Client: Here is the target, a DUF1844 domain-containing protein from a Desulfobacteraceae bacterium: MKKDTDGRENGAAKETARPPLPEVNFSSFIFSLSSTALFHLGEIADPQTGEKKQDLPLAKHSIDTLGMLREKTKGNLSREEEKFLESILTELRLRYVKLTK

And here is the starting design, a 76-residue minibinder: NPALFLLNYGFGSGNLALFIRIAARRLIEIVRRQGRLEAEEEDKEEVEELTEKTVETVEKIGEEAAEAAEAEEAAQ

Modelled complex:
């Protein structure tokens, strides 16, 4: 069952027309990590049980991941991406410290 | 894709969209709070414009993820 397509698929992989907008993709990742951190800080209740759960080691893990991403992406983010990551990281670290002191 | 990431975290499908929308609201509040603090010390107009553009991006991410979560539930 072989489809006879002259094998013209070469070079068609590059239809680059418009530059990607990486800030949307990166910001989606930050959204997910931040939401996880907020949940483990106890800021968002589990929507199924209604319970707030604090798991500070898991919150710290998510926050540290955001910090690592900030260092690895320094100088490479759009201004929107940088604003989002900086705003979130600043607030999450503050909340974590308050819960541990 | 935030919806897929959060599903792997173990939230039930019926409440995932709600969680995502609540999370989006909280993240937007954080972005706006930090933007207000920054605007008091820098070029207010530029900071406010960047803040609102960032809010729009977070809003779109949250809505798209919530819609994806709803679609996953409907397609089960």
């Amino acid at each position: 069952m072989k489809k006879d397509t002259d094998g013209r698929e070469n070079g068609a992989a590059k239809e680059t027309a418009r530059p990607p907008l990486p800030e949307v993709n990166f910001s989606s990742f930050i959204f997910s990590l931040s939401s996880t951190a907020l949940f483990h800080l106890g800021e968002i209740a589990d929507p199924q049980t209604g319970e707030k759960k604090q798991d500070l080691p898991l919150a710290k893990h998510s926050i540290d991941t955001l910090g690592m991403l900030r260092e690895k992406t320094k100088g490479n983010l759009s201004r929107e991406e940088e604003k989002f990551l900086e705003s979130i990281l600043t607030e999450l670290r503050l909340r974590y410290v308050k819960l541990t002191k | 894709n935030p919806a897929l990431f959060l599903l792997n975290y173990g939230f039930g499908s019926g409440n995932l969209a709600l969680f995502i929308r609540i999370a989006a609201r909280r993240l937007i509040e954080i972005v706006r709070r930090q933007g207000r603090l920054e605007a008091e010390e820098e070029d207010k107009e530029e900071v406010e414009e960047l803040t609102e553009k960032t809010v729009e991006t977070v809003e779109k991410i949250g809505e798209e993820a919530a819609e994806a979560a709803e679609a996953e539930e409907a397609a089960q």

Where do they meet?

Consultant: Mainly on two target helices, one bearing Phe31, Leu38 and Phe39, the other Phe84 and Ile88 among charged residues, plus a loop containing Ile44 and Pro47. All structures and outcomes here are unverified predictions, computed rather than measured. Replacements are always in the binder, and each variant is compared with the parent sequence, the best design so far.

Client: What happens with F5N and V31W? Binder Phe5 rests on target Ser32, and Val31 on target Phe84.

Consultant: Predicted binding is greatly reduced, and the model cannot place the binder reliably. Tryptophan may be too bulky beside Phe84, though losing the binder's phenylalanine could also matter.

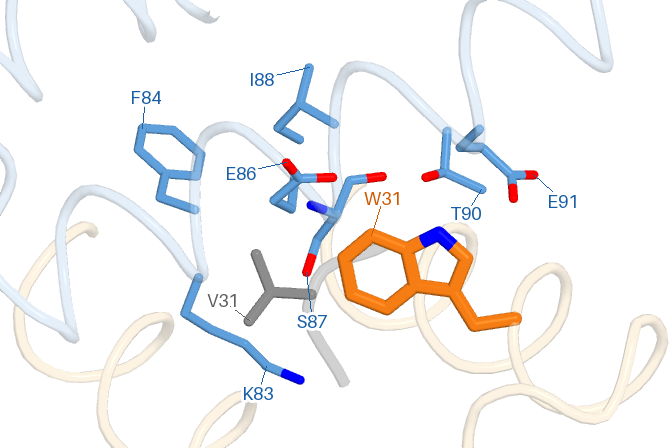
V31W overlaid on the parent's pose near target Phe84 and Ile88, with the old side chain gray, the new one orange and target residues blue. Throughout, dashed lines are the polar contacts of just the one model drawn; a bond that most other predictions lack is treated as absent in the text.

Client: And A24P with I30L? Binder Ala24 touches target Phe31, while Ile30 meets target Ile88 and Glu91.

Consultant: A large predicted loss, with no dependable bound arrangement. Proline lacks the backbone NH that a helix needs, making it the likelier cause, but leucine is not tested alone.

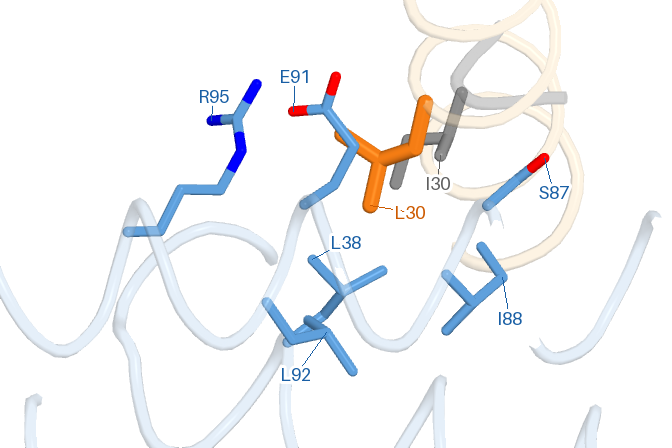
I30L near target Ile88, Glu91 and Arg95.

Client: Binder Asn15 lies against target Pro47 and hydrogen-bonds to its backbone, while Gly35 grazes target Lys83. What about N15Q and G35A?

Consultant: That variant is predicted to bind more weakly. Glutamine reaches target Pro47 and Gln48 but loses the hydrogen bond, perhaps because its amide sits too far out. Alanine still only grazes Lys83.

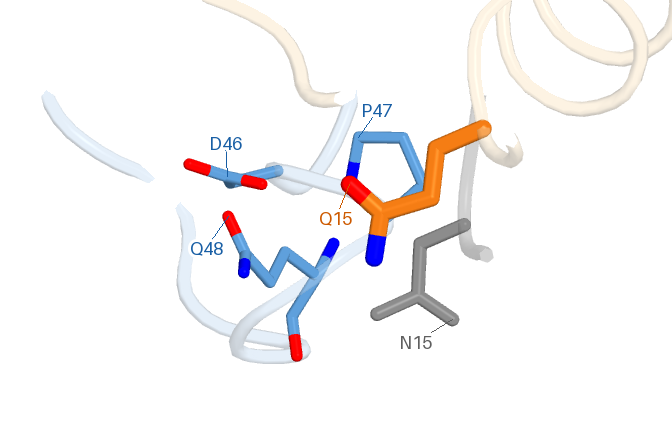
N15Q beside target Pro47 and Gln48.

Client: How do I30V and V47Q fare? Binder Ile30 contacts target Ile88 and Glu91, and Val47 has no consistent partner.

Consultant: They are expected to reduce affinity. The new valine keeps the same partners, and glutamine just brushes target Lys83. The contacts offer no clear explanation, although valine provides less hydrophobic surface than isoleucine.

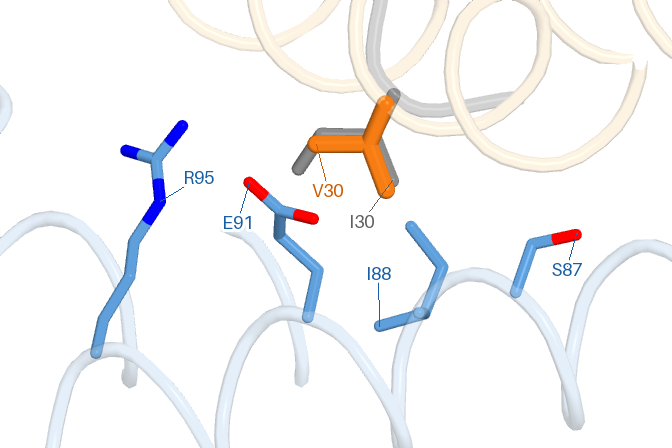
I30V near target Ile88 and Glu91.

Client: Consider R33L and L50V. Binder Arg33 forms a salt bridge with target Glu91, close to the like-charged Arg95. Leu50 lies across target Arg79, Glu80 and Lys83.

Consultant: Predicted binding is essentially unchanged, and the parent sequence stays. Leucine hardly reaches Glu91, while valine keeps Arg79 and Lys83. Relief from repulsion may offset the lost salt bridge.

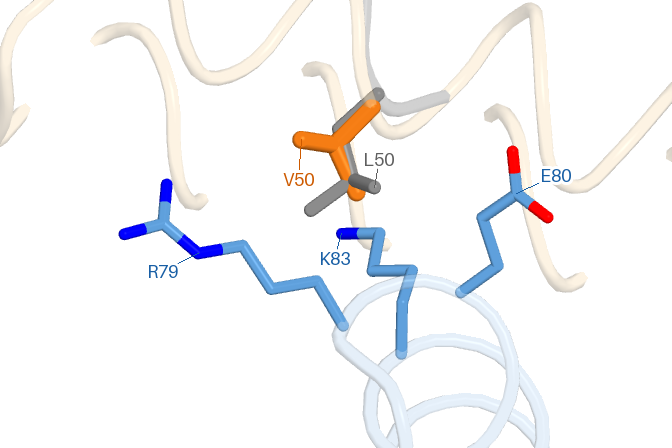
L50V facing target Arg79, Glu80 and Lys83.

Client: What of A23L and T54H? Binder Ala23 lightly touches target Ser35 and Ile44, and Thr54 sits against target Lys83 and Phe84.

Consultant: The pair is predicted to be very harmful. Leucine now presses on Ser35 and Ile44, and histidine adds a hydrogen bond to the target's Glu80 backbone. However, binder Asn15, Phe19 and Leu27 each lose some packing, so the added bulk may pry neighbouring contacts apart.

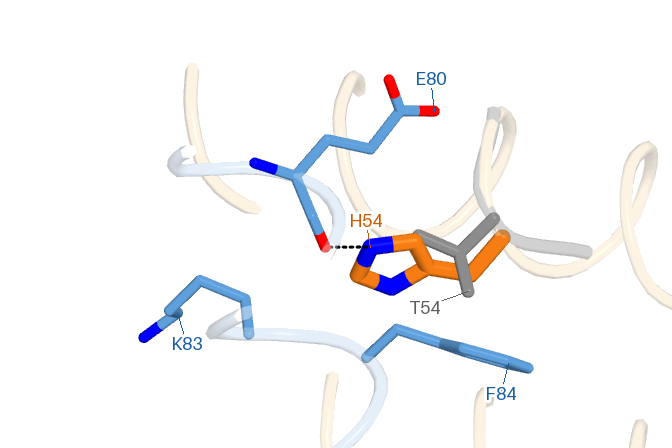
T54H near target Glu80, Lys83 and Phe84, with the parent overlaid on the variant's pose.

Client: Binder Leu27 nestles among target Phe31, Ser34, Leu38 and Ile88, and Val31 meets target Phe84. What do L27F and V31K do?

Consultant: Predicted binding falls sharply, and no trustworthy pose emerges. A rigid ring may fit poorly, and lysine would bring charge into a hydrophobic patch. Both variants that change binder Val31 lose their pose, suggesting it needs to stay compact and nonpolar, though neither isolates it.

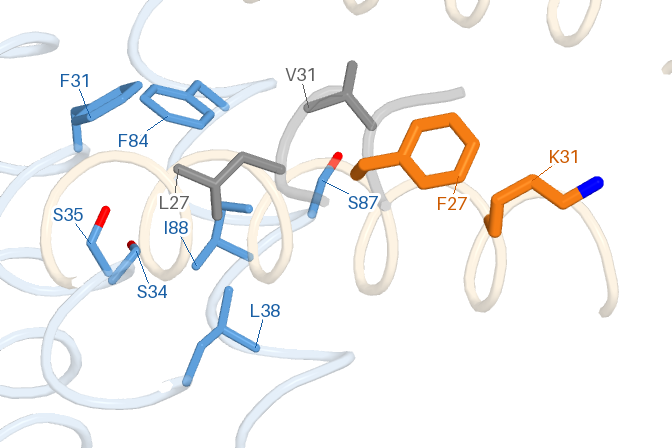
L27F and V31K overlaid on the parent's pose near target Phe31, Leu38, Phe84 and Ile88.

Client: And G12K with T51K? Binder Gly12, in a loop, has no regular partner, while Thr51 skims target Lys83.

Consultant: This variant is predicted to bind much more weakly. Lys12 only brushes target Gln48, and Lys51 finds no lasting contact. The binder shifts, breaking its Arg33 salt bridge to target Glu91. The loop may need glycine's flexibility, or positive charge near Lys83 may be unwelcome.

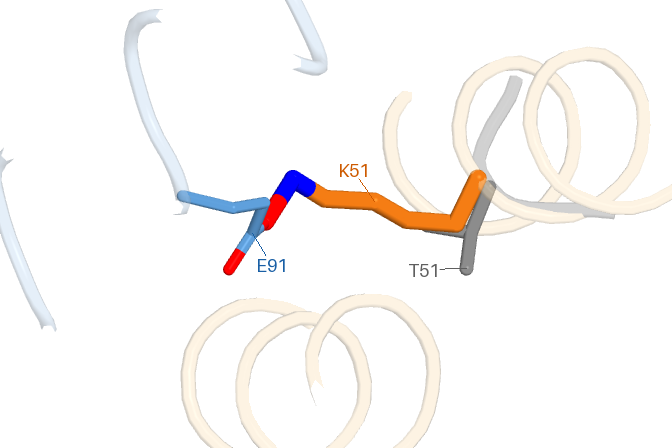
T51K with target Glu91, the parent overlaid on the variant's pose.

Client: What about P2L and V58A? Binder Pro2 touches target Ser28, and Val58 spans target Phe31 and Phe84.

Consultant: They are expected to reduce affinity substantially. The binder moves, with leucine landing on target Ser32 and Ser35, and alanine keeping only Phe31. Shrinking the valine plausibly leaves a gap between the target's aromatic rings, though the proline replacement may contribute.

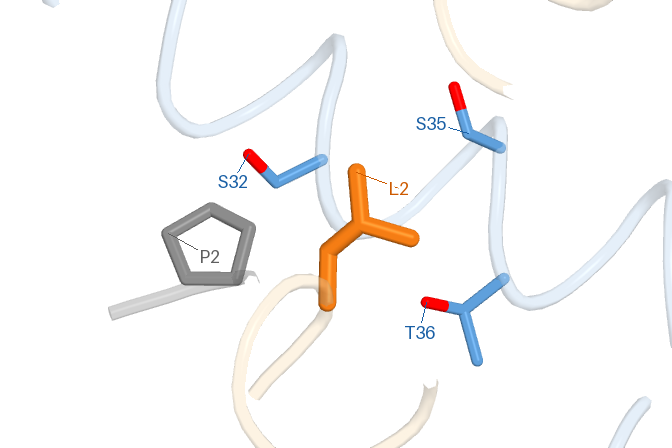
P2L near target Ser32, Ser35 and Thr36, with the parent overlaid on the variant's pose.

Client: Binder Phe19 covers target Ser35, Phe39, Ile44 and Pro47, while Leu50 rests on target Arg79, Glu80 and Lys83. How about F19I and L50K?

Consultant: A predicted loss. Isoleucine retains only Pro47, and lysine makes no steady contact. The broad ring probably fills this hydrophobic corner better, and the target's Arg79 and Lys83 may repel a lysine.

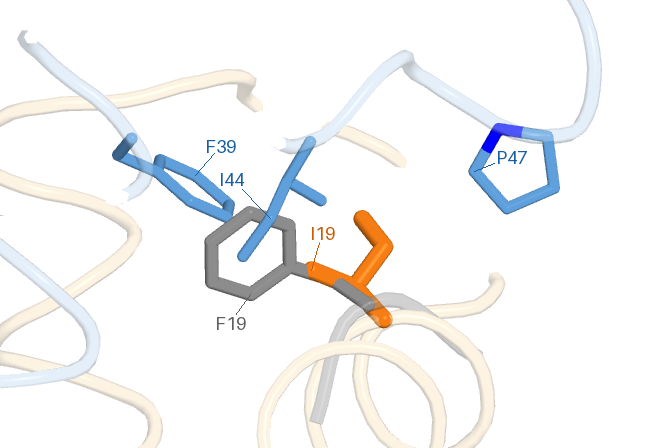
F19I near target Phe39, Ile44 and Pro47, with the parent overlaid on the variant's pose.

Client: Suppose we take L27W and R33I. Binder Leu27 occupies the pocket by target Phe31, Leu38 and Ile88, and Arg33 pairs with target Glu91.

Consultant: Predicted binding is reduced. Tryptophan also reaches target Glu91 and Leu92 and hydrogen-bonds to Ser35, while isoleucine loses contact. Binder Ile22 comes off target Ile44, and binder Ile30 off target Ile88, so the large ring may displace more than it adds.

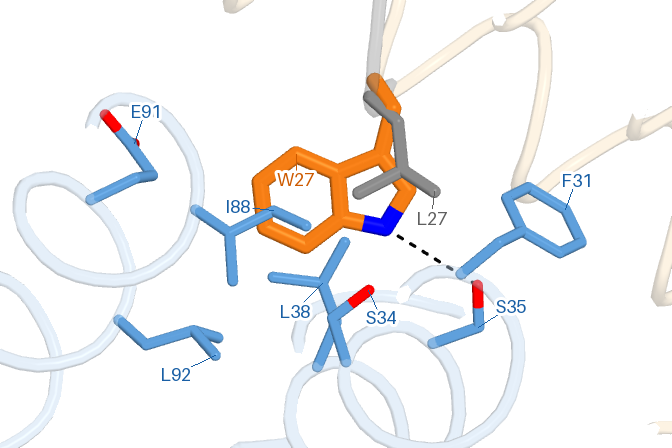
L27W among target Phe31, Ser35, Leu38, Ile88 and Leu92.

Client: And I22E with L27M? Binder Ile22 leans on target Ile44, and Leu27 sits in that same pocket.

Consultant: Predicted binding is improved, and this becomes the parent sequence. Glutamate still touches Ile44. Methionine keeps leucine's partners and adds target Ser35 and Phe84. Its flexible, unbranched chain probably follows the pocket's shape better than a ring, though the gain belongs to the pair.

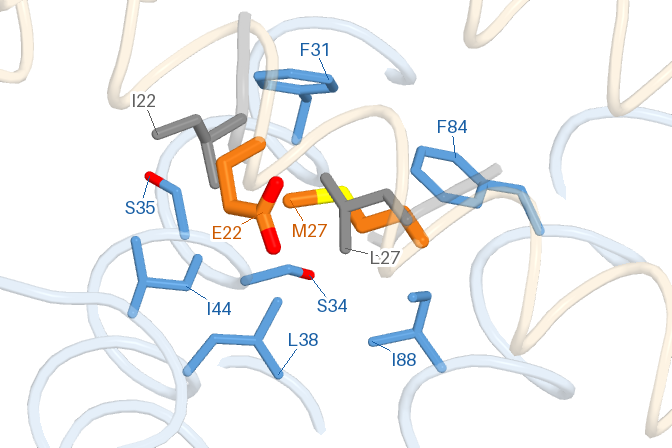
L27M and I22E near target Phe31, Ser35, Leu38, Ile44, Phe84 and Ile88.

Client: In this parent sequence, binder Tyr9 lies against target Thr36 and His40, hydrogen-bonding to the histidine, and Glu64 grazes target Pro22. What do Y9Q and E64Q do?

Consultant: They are predicted to be harmless but no help, so neither is kept. Neither glutamine holds a contact, which suggests that even the tyrosine's hydrogen bond contributes little.

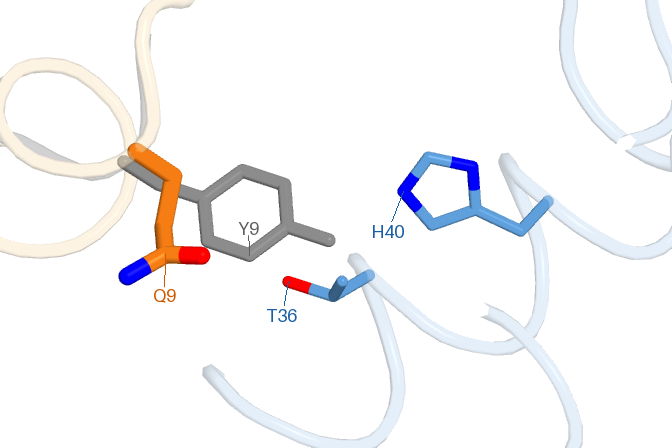
Y9Q near target Thr36 and His40.

Client: What about R33N and E46N? Binder Arg33 makes a salt bridge with target Glu91, and Glu46 makes one with target Arg79.

Consultant: The variant is predicted to bind more weakly. Both bridges vanish, Asn46 merely skims target Glu80, and the binder shifts. The charge pairs may jointly steady its position, even though an earlier variant tolerates losing Arg33.

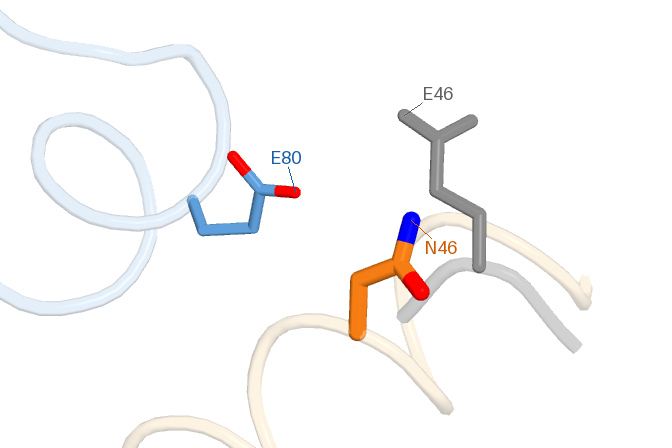
E46N near target Glu80, with the parent overlaid on the variant's pose.

Client: Binder Glu22 touches target Ile44, while Gln34 contacts target Ser87 and Thr90 and hydrogen-bonds to Glu91. How do E22W and Q34V fare?

Consultant: They are predicted to be harmful. Tryptophan spreads over target Ile44, Ala45 and Pro47, but binder Phe11 loses that proline. Valine touches Ser87 and Glu91 without a hydrogen bond. Crowding at the loop, or valine's poorer match to a polar surface, could be responsible.

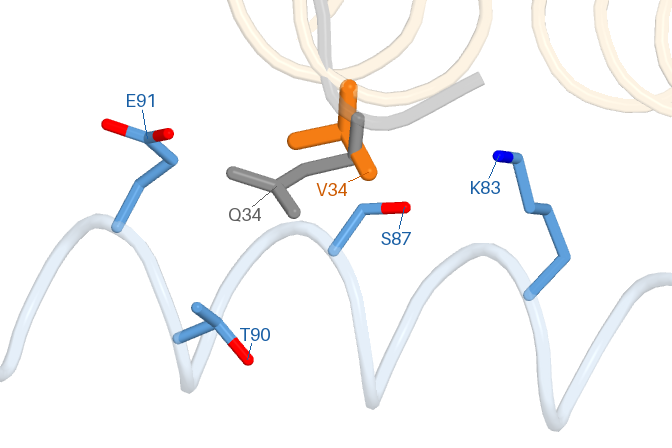
Q34V near target Ser87, Thr90 and Glu91.

Client: And R26E with E41T? Binder Arg26 contacts target Glu43 and Ile44, making a salt bridge and a backbone hydrogen bond with Glu43, but lies near target Lys52 and Arg95. Binder Glu41 has no stable partner.

Consultant: A large predicted gain, making this the new parent sequence. Glu26 gives up the old contacts, settles against target Leu38 and forms a salt bridge with Arg95. Threonine stays out of contact, so turning repulsion into attraction is the likely cause, although no variant separates the replacements. The gain comes despite binder Gln34 losing its hydrogen bond to target Glu91.

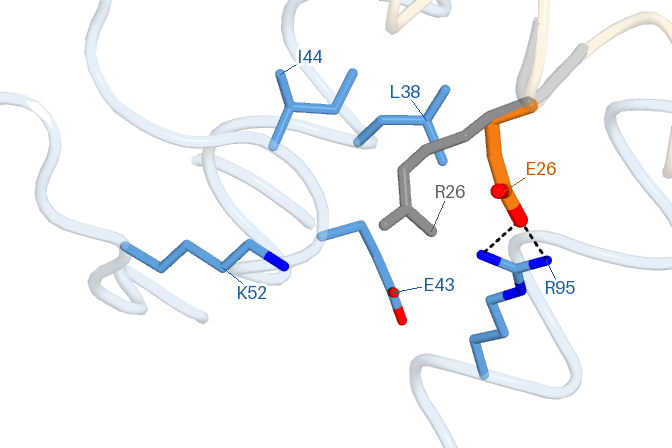
R26E among target Leu38, Glu43, Ile44, Lys52 and Arg95.

Client: What happens with R33Y and T57I? Binder Arg33 still pairs with target Glu91, and Thr57 hydrogen-bonds to target Glu80.

Consultant: Predicted binding is reduced. Tyrosine scarcely reaches Glu91, and isoleucine touches Glu80 with no hydroxyl to offer. Binder Val31 also loses target Phe84. The acidic patch around Glu80 probably prefers a polar partner, though the lost salt bridge may count too.

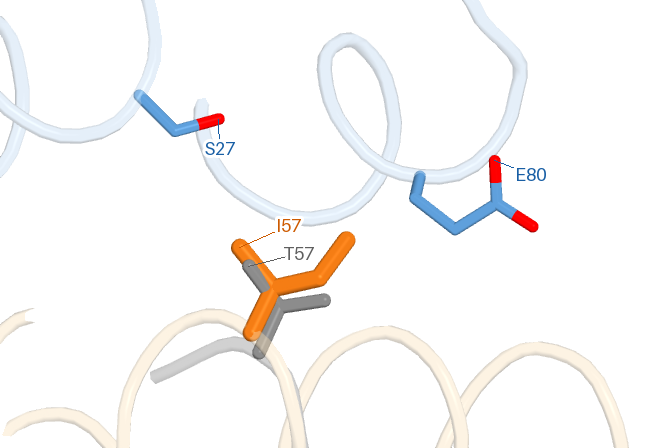
T57I near target Ser27 and Glu80.

Client: And N15D with E22S? Binder Asn15 hydrogen-bonds to the target's Pro47 backbone, and Glu22 now only brushes target Ile44 and Ala45.

Consultant: They are expected to reduce affinity. Serine just grazes Ile44, and aspartate stays on Pro47 but cannot donate a hydrogen bond to its carbonyl. Glutamine also loses that bond, so asparagine's length and amide probably both matter, though each variant carries another replacement.

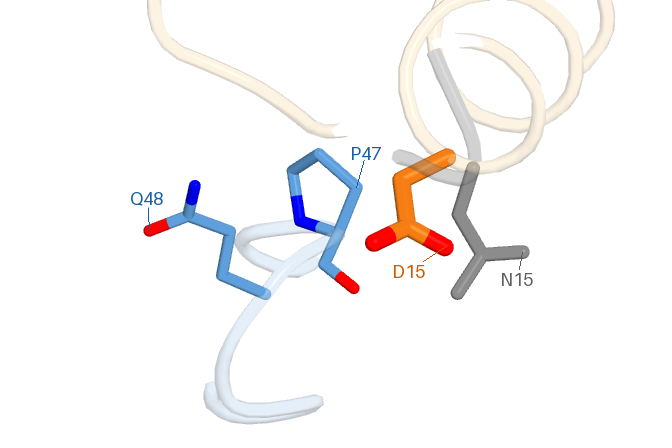
N15D beside target Pro47 and Gln48.

Client: Which design is best overall?

Consultant: The one carrying I22E, L27M, R26E and E41T. Its interface is modelled with confidence, and it is predicted to bind much more tightly than the starting design: NPALFLLNYGFGSGNLALFIREAAREMIEIVRRQGRLEAETEDKEEVEELTEKTVETVEKIGEEAAEAAEAEEAAQ

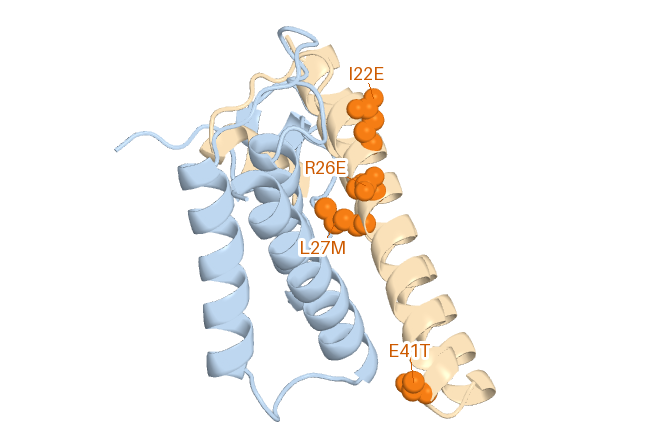
The final complex, with the target pale blue, the binder pale orange and side chains that differ from the start as orange spheres.

Client: What does this target want from a binder?

Consultant: The predictions favor a closely fitted hydrophobic centre over target Phe31, Leu38, Phe84 and Ile88. On the binder, that means flexible Met27, supported by Ile30 and compact Ala24, Val31 and Val58. At the target's loop, they favor binder Phe19 against target Phe39, Ile44 and Pro47, and binder Asn15 donating a hydrogen bond to the backbone.

Around the rim, they favor complementary polar groups: above all binder Glu26 facing target Arg95, with binder Glu46 facing target Arg79 and binder Thr57 facing target Glu80. Binder Tyr9 appears dispensable, and Arg33 is replaceable in one pairing only.

They disfavor bulky replacements at binder positions 23, 27, 31 and 54, shrinking positions 19 or 58, proline within the central helix, and positive charge beside the target's lysines and arginines. Extra contacts alone do not improve predicted binding, especially when existing ones are lost. Because every variant pairs two replacements, these single-position preferences remain inferences.